An arginine, long and positively charged, stands beside a patch of small hydrophobic side chains on our target, a bacterial clan AA aspartic protease. Facing it is a helical minibinder of 90 residues. Every structure and outcome here comes from computation, and none has been checked at the bench.

Target: MGTTRVTVTLRVPGTTEPSFEADFIVDTGATDCVAPASRLGAIGVHPVGKMTYQLADGSLHEYEVGIVQIEFMGEITAGRVVFGPETMEPILGVTALESVGITVDPVRRTLHRVPALPLRRVDAVAPLGA

Starting binder: MKKKSEDEILYRFQKALFVFFDEIREKGNIKLLRKIMNPDALKEIYEKLKENVGANIDPKVVIETLAEVFEALAGNISIEKLLEKFEKLQ

This is the structural model for those sequences.
């Protein structure tokens, strides 16, 4: 299976430590990044609001969100993060990719076993960098 | 030692950043979005706010500071509208 992963480090914007570093699944069907809620809390990220996301089965769910500094592939940016379930692998979403000008091959979008239900907004498959 | 902790200041700062960045993203201003995603600028703002610790950091001051640092937005986004979004965000 051709799941794309990249090492990502999350921090509270403007800080160096503490941080959360893991291999994130690159998922252009997800608008925002997702990370386990306990890990975000441990590095000082606060839930500041809620947003509604559509899951792959079409159902709507509301999740707490925050703002993070995002470092990957030698780039540093910031963006929204979803406070996700503890068992879900972290996801690097399309808005982070767009903010650093990294494009992804849209032909490789497939739903597979883990994670089965990525969080996304309606503008999936739009060209990055738009 | 923790009645008005660094956590409360971090929360208010993070909430103001969220509102600010969300508004810029909503308007589709990718050029400005890339400019404000500069970690050196965010670190400078955070350090300035942290030095003014304790207290009841006024959300208006935070939002005005962000708007001043990222000058391209000052003419296109109402500080009052951002404050309303800040207070509605739950």
């Amino acid at each position: 299976m051709g799941t794309t992963r990249v090492t990502v480090t999350l921090r509270v914007p403007g800080t160096t430590e503490p941080s959360f570093e893991a291999d994130f699944i690159v998922d252009t069907g997800a608008t925002d990044c997702v990370a386990p809620a306990s890990r975000l809390g441990a590095i000082g990220v606060h839930p500041v609001g809620k947003m509604t996301y559509q899951l792959a089965d079409g159902s709507l769910h509301e999740y707490e969100v925050g703002i993070v500094q995002i470092e990957f592939m030698g780039e540093i940016t910031a963006g929204r993060v979803v406070f996700g379930p503890e068992t879900m692998e972290p996801i690097l979403g399309v808005t982070a990719l767009e903010s650093v000008g990294i494009t992804v091959d849209p032909v490789r979008r497939t739903l597979h076993r883990v994670p089965a239900l990525p969080l996304r907004r309606v503008d999936a498959v739009a060209p990055l960098g738009a | 030692m923790k009645k008005k902790s660094e956590d409360e200041i971090l929360y208010r700062f993070q909430k103001a950043l969220f509102v600010f960045f969300d508004e810029i993203r909503e308007k589709g201003n990718i050029k400005l979005l890339r400019k404000i995603m500069n970690p050196d600028a965010l670190k400078e703002i955070y350090e300035k706010l942290k030095e003014n610790v304790g207290a009841n950091i006024d959300p208006k001051v935070v939002i005005e500071t962000l708007a001043e640092v990222f000058e391209a937005l000052a003419g296109n986004i109402s500080i009052e509208k951002l404050l309303e979004k800040f207070e509605k965000l739950q």

The arginine is target R80, and the patch includes V48, V65, I67 and A78, all on strands. The binder lays its first helix across them, while its second and third helices reach neighbouring strands and loops. Each round makes one or two replacements in the working design, the best binder so far, and is judged against it.

## Round 1: F21K

Q: Is F21K worth making in the binder?

A: Probably not; binding is predicted to fall sharply. Binder F21, on the first helix, rests against target I67 and A78. With lysine there, no reliable bound arrangement emerges. The likely trouble is trading a flat, greasy ring for a positive charge on a hydrophobic surface near target R80.

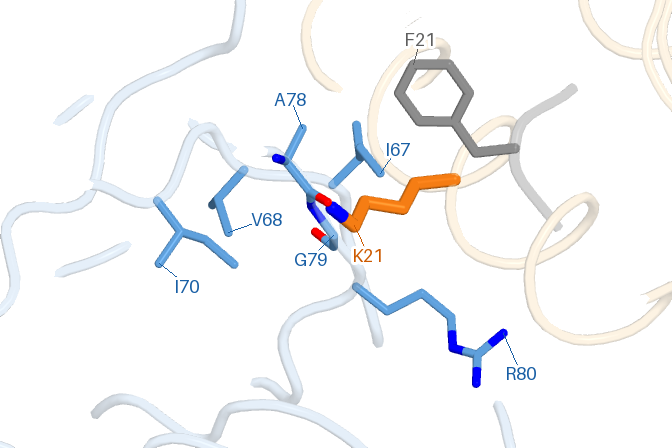
F21K overlaid on the earlier pose near target I67, A78 and R80, with the old side chain gray, the new one orange and target residues blue. Each close-up shows one of several predicted models, with close polar atoms joined by dashes; the discussion ignores those that don't recur across predictions.

## Round 2: F18W and P39I

Q: Are F18W and P39I together positive, negative or null for affinity?

A: Negative, by prediction. Binder F18, on the first helix, covers target V48, V65, G66, I67 and R80. Tryptophan reaches G49 but gives up I67, and binder L89 loses touch with target V48 and G49. On the third helix, I39 keeps proline's contact with target I76 and adds Q69. The larger ring may fit poorly, though either replacement could be responsible.

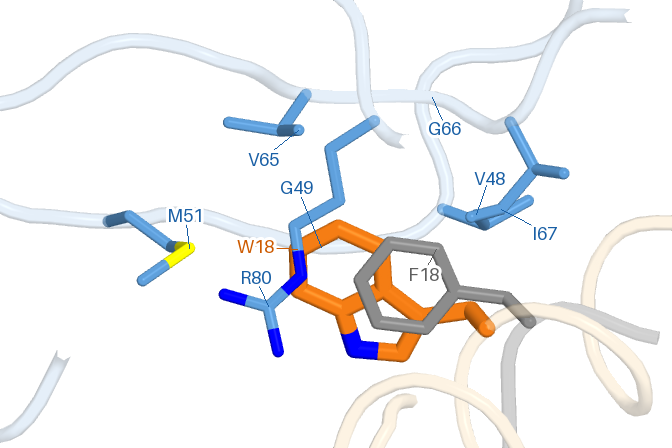
F18W beside target V48, G49, V65 and I67.

## Round 3: D7L and L42K

Q: Would a variant with D7L and L42K bind better or worse?

A: Much worse, in the prediction, with no dependable docking. Binder D7 only grazes target H46, whereas L42, on the third helix, sits against target P13. A charge in place of that hydrophobic contact is the likelier culprit, but the pair was not separated.

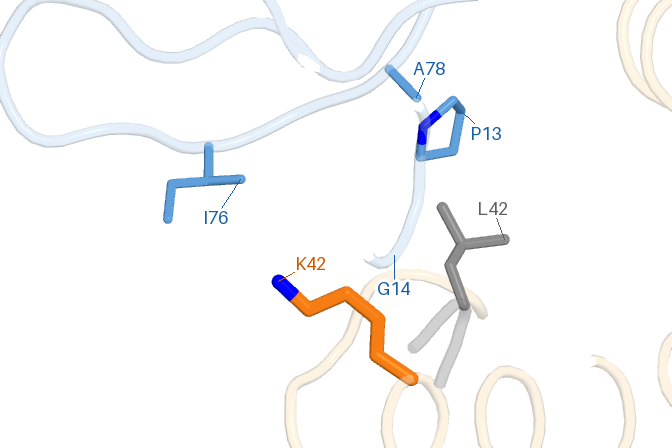
L42K overlaid on the earlier pose near target P13, G14 and I76.

## Round 4: Y11S

Q: Does the Y11S variant hold onto the target as well as before?

A: Yes, it is expected to hold about as well. Binder Y11, on the first helix, lies against target H46 and V48, and the much smaller serine keeps only H46. The ring seems dispensable. With no gain, the working design stays as it is.

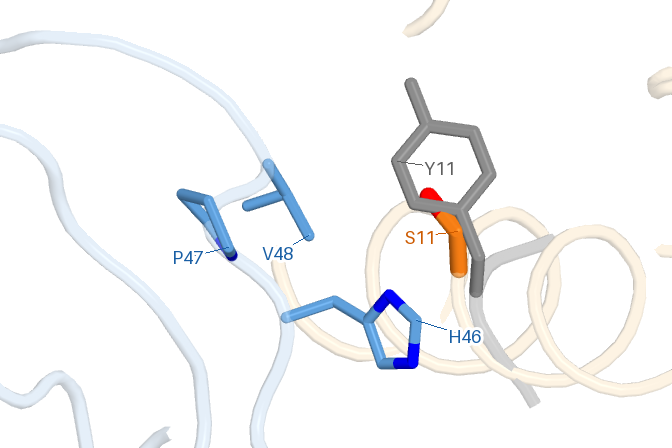
Y11S beside target H46, P47 and V48.

## Round 5: F21Y and K43T

Q: Do F21Y and K43T hurt binding?

A: No, predicted binding is essentially unchanged. Binder Y21 keeps target I67 and exchanges A78 for G79 and R80. On the third helix, threonine only brushes target G14, where lysine had rested. Set beside round 1, this suggests that position 21 accepts an added hydroxyl as long as the ring remains.

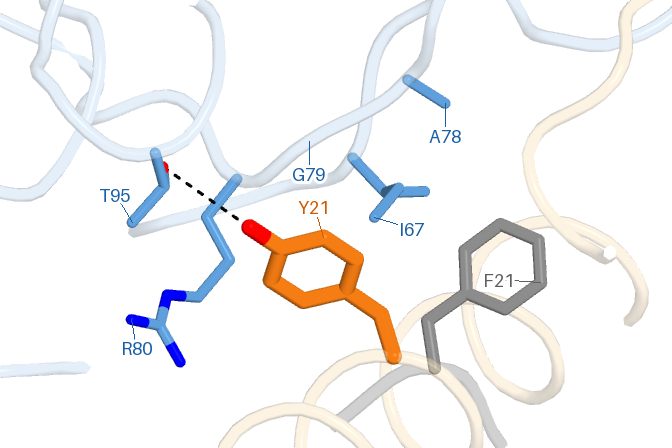
F21Y beside target I67, A78, G79 and R80.

## Round 6: L10Y

Q: Is L10Y worth a try?

A: Not for binding; no change is expected. Binder L10, on the first helix, skims target V12 and H46, and tyrosine skims only H46. The extra bulk apparently finds nothing to fill at this edge.

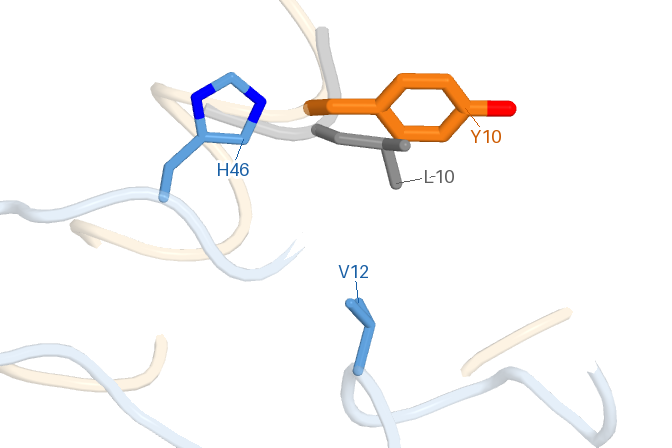
L10Y near target V12 and H46.

## Round 7: D7E

Q: How does D7E rate for affinity?

A: Null, most likely, according to the prediction. Near the start of the binder's first helix, glutamate keeps aspartate's charge and adds reach, yet it still makes only glancing contact with target H46.

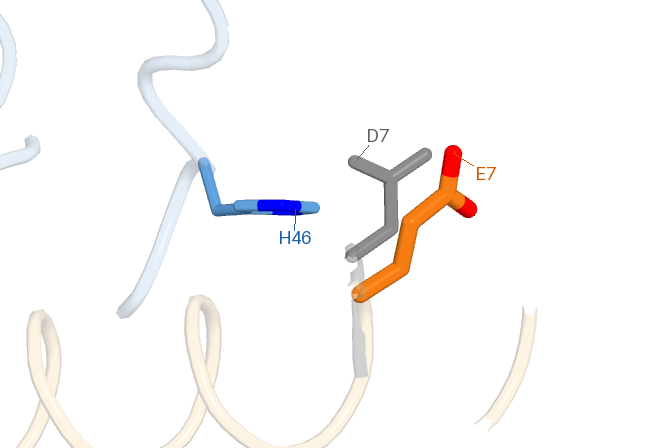
D7E near target H46.

## Round 8: F18Y

Q: Should the F18Y variant bind better or worse?

A: Neither; modelled binding is about the same. Tyrosine covers the same target residues as phenylalanine, including V48, V65 and I67, so a ring of this size appears to suit the spot. Elsewhere, binder R34 gains a salt bridge to target E75, while binder R25 comes close to the like-charged target R80.

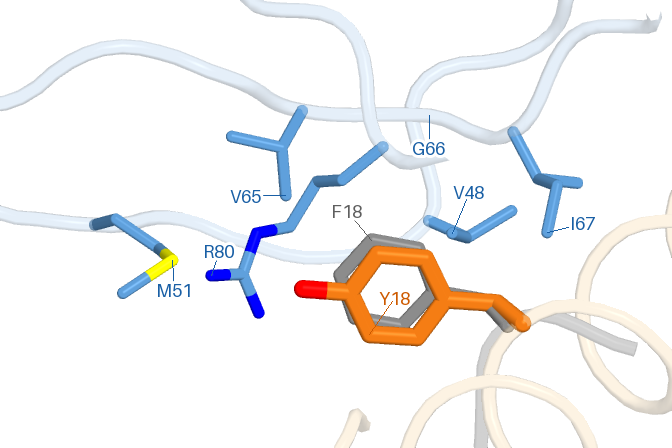
F18Y against target V48, V65, I67 and R80.

## Round 9: K85D

Q: Does the binder keep its grip with K85D?

A: No, it is predicted to hold less well. Position 85, on the fifth helix, has no lasting contact with the target as either lysine or aspartate. Binder R25 again approaches target R80, but that was harmless in round 8, so the contacts don't explain the drop.

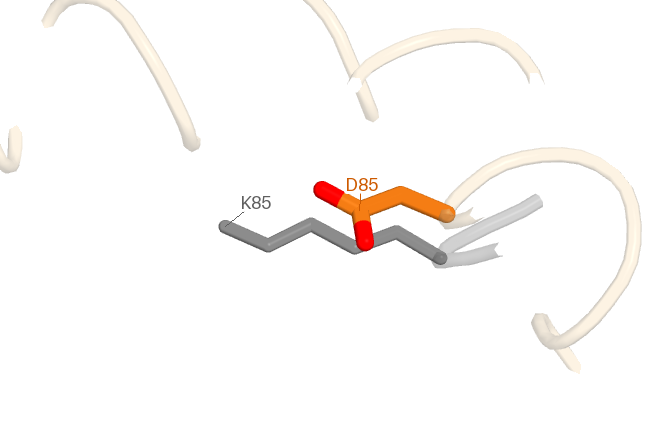
K85D, with no target residue close enough to draw.

## Round 10: F18L and Y46D

Q: Do F18L and Y46D harm binding?

A: Yes, the predicted damage is large, and no convincing complex forms. Leucine offers less surface than binder F18 for covering target V48, V65 and I67. Aspartate puts a charge on the third helix where binder Y46 lightly touched target G14. Each replacement removes an aromatic ring, and either loss could matter.

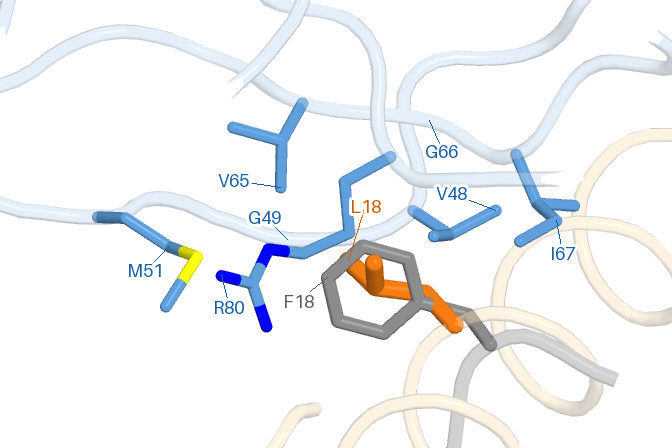
F18L overlaid on the earlier pose near target V48, V65 and I67.

## Round 11: I30T

Q: Is there anything to gain from I30T?

A: Not in binding, which is expected to stay level. Neither isoleucine nor the more polar threonine keeps up a contact with the target from this spot on the binder's second helix.

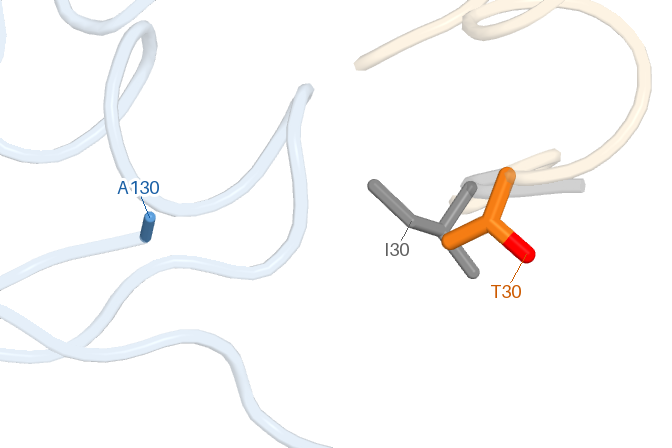
I30T with target A130.

## Round 12: D22Y

Q: Is D22Y positive, negative or null for affinity?

A: Negative, in the model. Binder D22, on the first helix, forms a salt bridge with target R80. Tyrosine can lean on the arginine but cannot balance its charge, and binder R25 now sits nearby too. R80 seems to prefer an acidic partner.

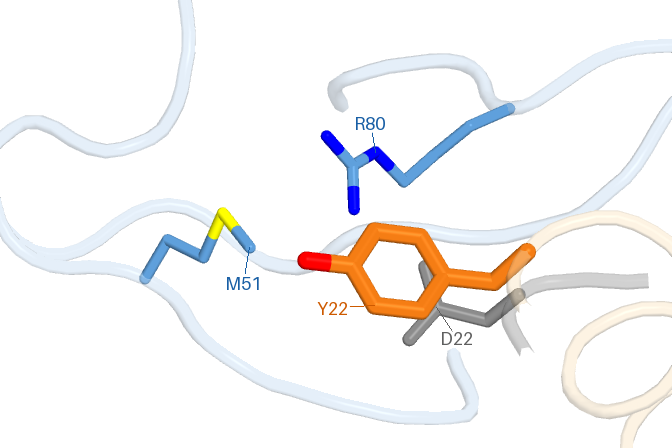
D22Y beside target M51 and R80.

## Round 13: Q14I

Q: Would the Q14I variant bind better or worse?

A: Far worse, by prediction. From the first helix, binder Q14 hydrogen-bonds to the backbone of target G44 and H46 while nestling against V45, H46 and I67. Isoleucine has no amide to make those bonds, which plausibly explains why the variant finds no trustworthy pose.

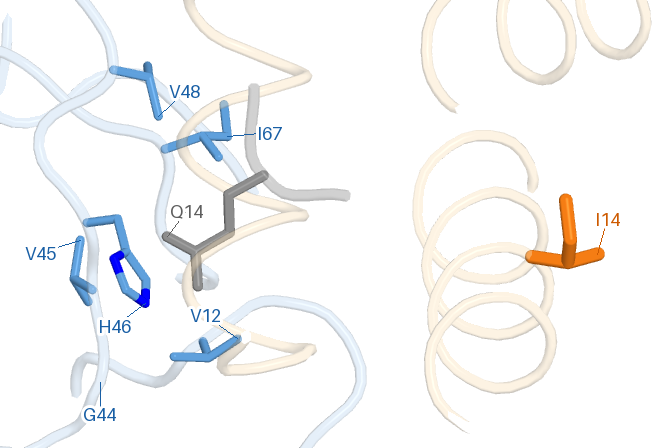
Q14I overlaid on the earlier pose near target G44, V45, H46 and I67.

## Round 14: Y11T

Q: Does the Y11T variant hold on as well as the working design?

A: Yes, about as well, as modelled. Binder T11 gives up target V48 but stays against H46 and hydrogen-bonds to it. As with serine, the position seems forgiving, and the new bond brings no net gain.

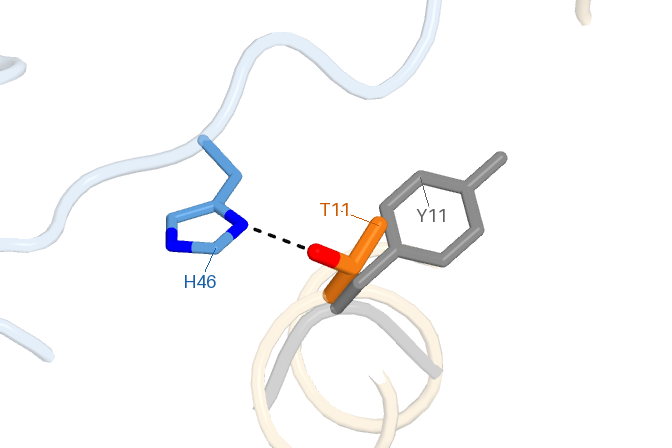
Y11T beside target H46, with the old binder overlaid on the new pose.

## Round 15: M37Y and Y46A

Q: Do M37Y and Y46A hurt binding?

A: Yes, a steep drop is predicted. Binder M37, on the second helix, lies against target T77 and A78. Neither Y37 nor A46 holds a steady target contact, the binder shifts, and its L89 leaves target V48 and G49. Tyrosine may be too bulky at 37. However, this is also the second large loss involving binder Y46, which could matter more than its light touch on target G14 suggests.

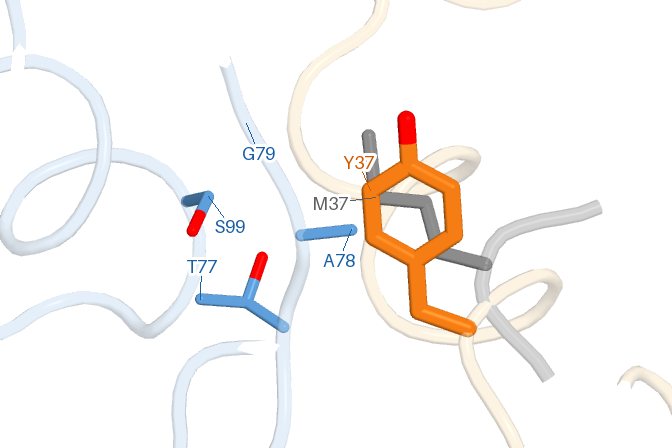
M37Y near target T77, A78, G79 and S99.

## Round 16: R25E and P59A

Q: Are R25E and P59A worth making?

A: Probably, yes. A gain in binding is predicted, and this variant becomes the working design. Binder R25, on the first helix, rested against target T95. Glutamate instead forms a salt bridge with target R80, while binder D22 loses its own. Position 59, on the fourth helix, has no steady target contact before or after. Putting a negative charge in place of a positive one near R80 is the natural explanation, though P59A may contribute.

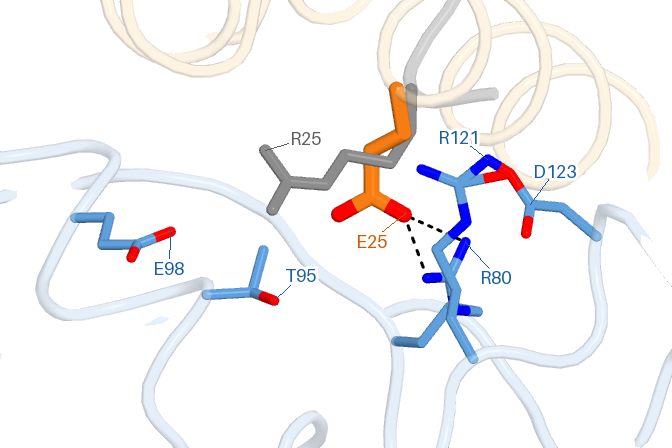
R25E near target R80, T95 and E98.

## Round 17: M37Q

Q: How does M37Q rate for affinity?

A: Strongly positive, by prediction, and it is carried into the working design. Binder M37 simply rested on target A78, whereas glutamine hydrogen-bonds to that residue's backbone. Glutamine is about as long and flexible as methionine, but its amide can pair with a strand's exposed backbone. That bond probably outweighs the packing lost elsewhere, between binder Q14 and target I67 and between binder F18 and F21 and target R80.

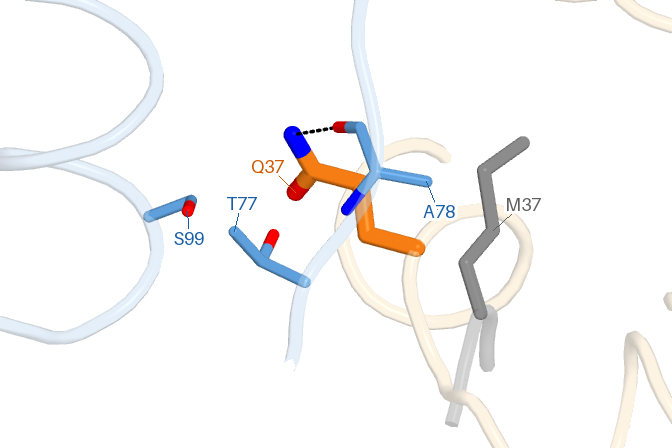
M37Q beside target T77, A78 and S99.

## Round 18: L10N

Q: Should the L10N variant bind better or worse?

A: Neither; predicted binding is about the same. Binder L10 now rests on target V12, and asparagine lets that contact go, as does binder Q14. Together with L10Y, this suggests that position 10 contributes little. The working design keeps leucine.

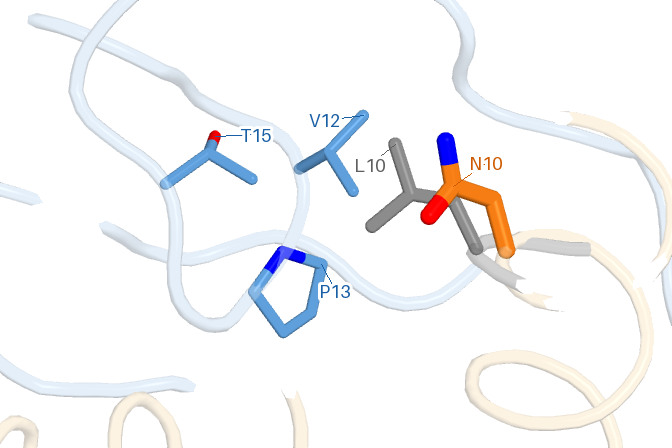
L10N near target V12, P13 and T15.

## Round 19: F13Y and G75D

Q: With F13Y and G75D, does the binder hold on as well as before?

A: Yes, it is expected to hold about as well. On the first helix, binder Y13 keeps phenylalanine's contact with target P13 and adds a hydrogen bond to its backbone. Binder position 75, in a loop, makes no lasting target contact either way. Binder L10 and Q14 both lose target V12, perhaps offsetting the new bond. Neither replacement is kept.

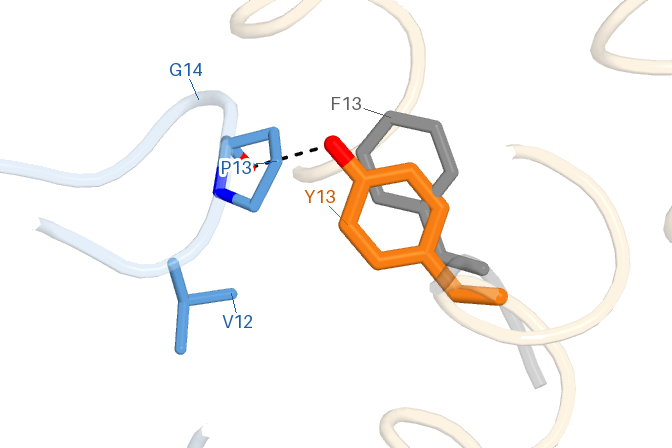
F13Y beside target V12, P13 and G14.

## What this target wants

The best design comes from round 17. It carries R25E, P59A and M37Q, and is predicted to bind far better than the starting binder, with a confidently modelled interface.

Final binder: MKKKSEDEILYRFQKALFVFFDEIEEKGNIKLLRKIQNPDALKEIYEKLKENVGANIDAKVVIETLAEVFEALAGNISIEKLLEKFEKLQ

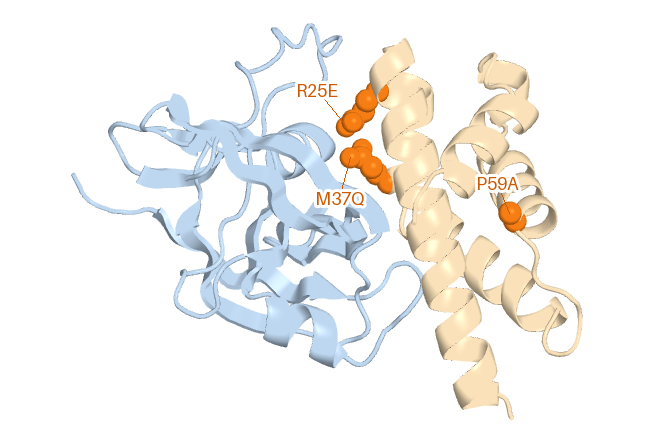
The final complex, with the target pale blue, the binder pale orange and side chains that differ from the start shown as orange spheres.

The predictions favor aromatic rings at binder positions 18 and 21, covering the target's hydrophobic strands around V48, V65, I67 and A78. Phenylalanine and tyrosine both serve. Lysine at 21 fares badly, as do tryptophan and leucine at 18, although those two were only tried alongside other replacements.

Around that core, the predictions favor glutamine at binder 14, bonding to the backbone of target G44 and H46, and glutamine at 37, bonding to the backbone of A78. They also favor an acidic partner for target R80, supplied first by binder D22 and finally by E25. Avoid exchanging these polar contacts for hydrophobic bulk.

On the binder's third helix, L42 and Y46 meet the target loop from P13 to T15. They are best left alone, since every variant altering them falls sharply in predicted binding, though always with a second replacement present. Binder K85 is also worth keeping, for reasons the contacts don't reveal. Positions 10, 11 and 30 tolerate the replacements tried, as does 7 with glutamate, but none of these is predicted to strengthen binding.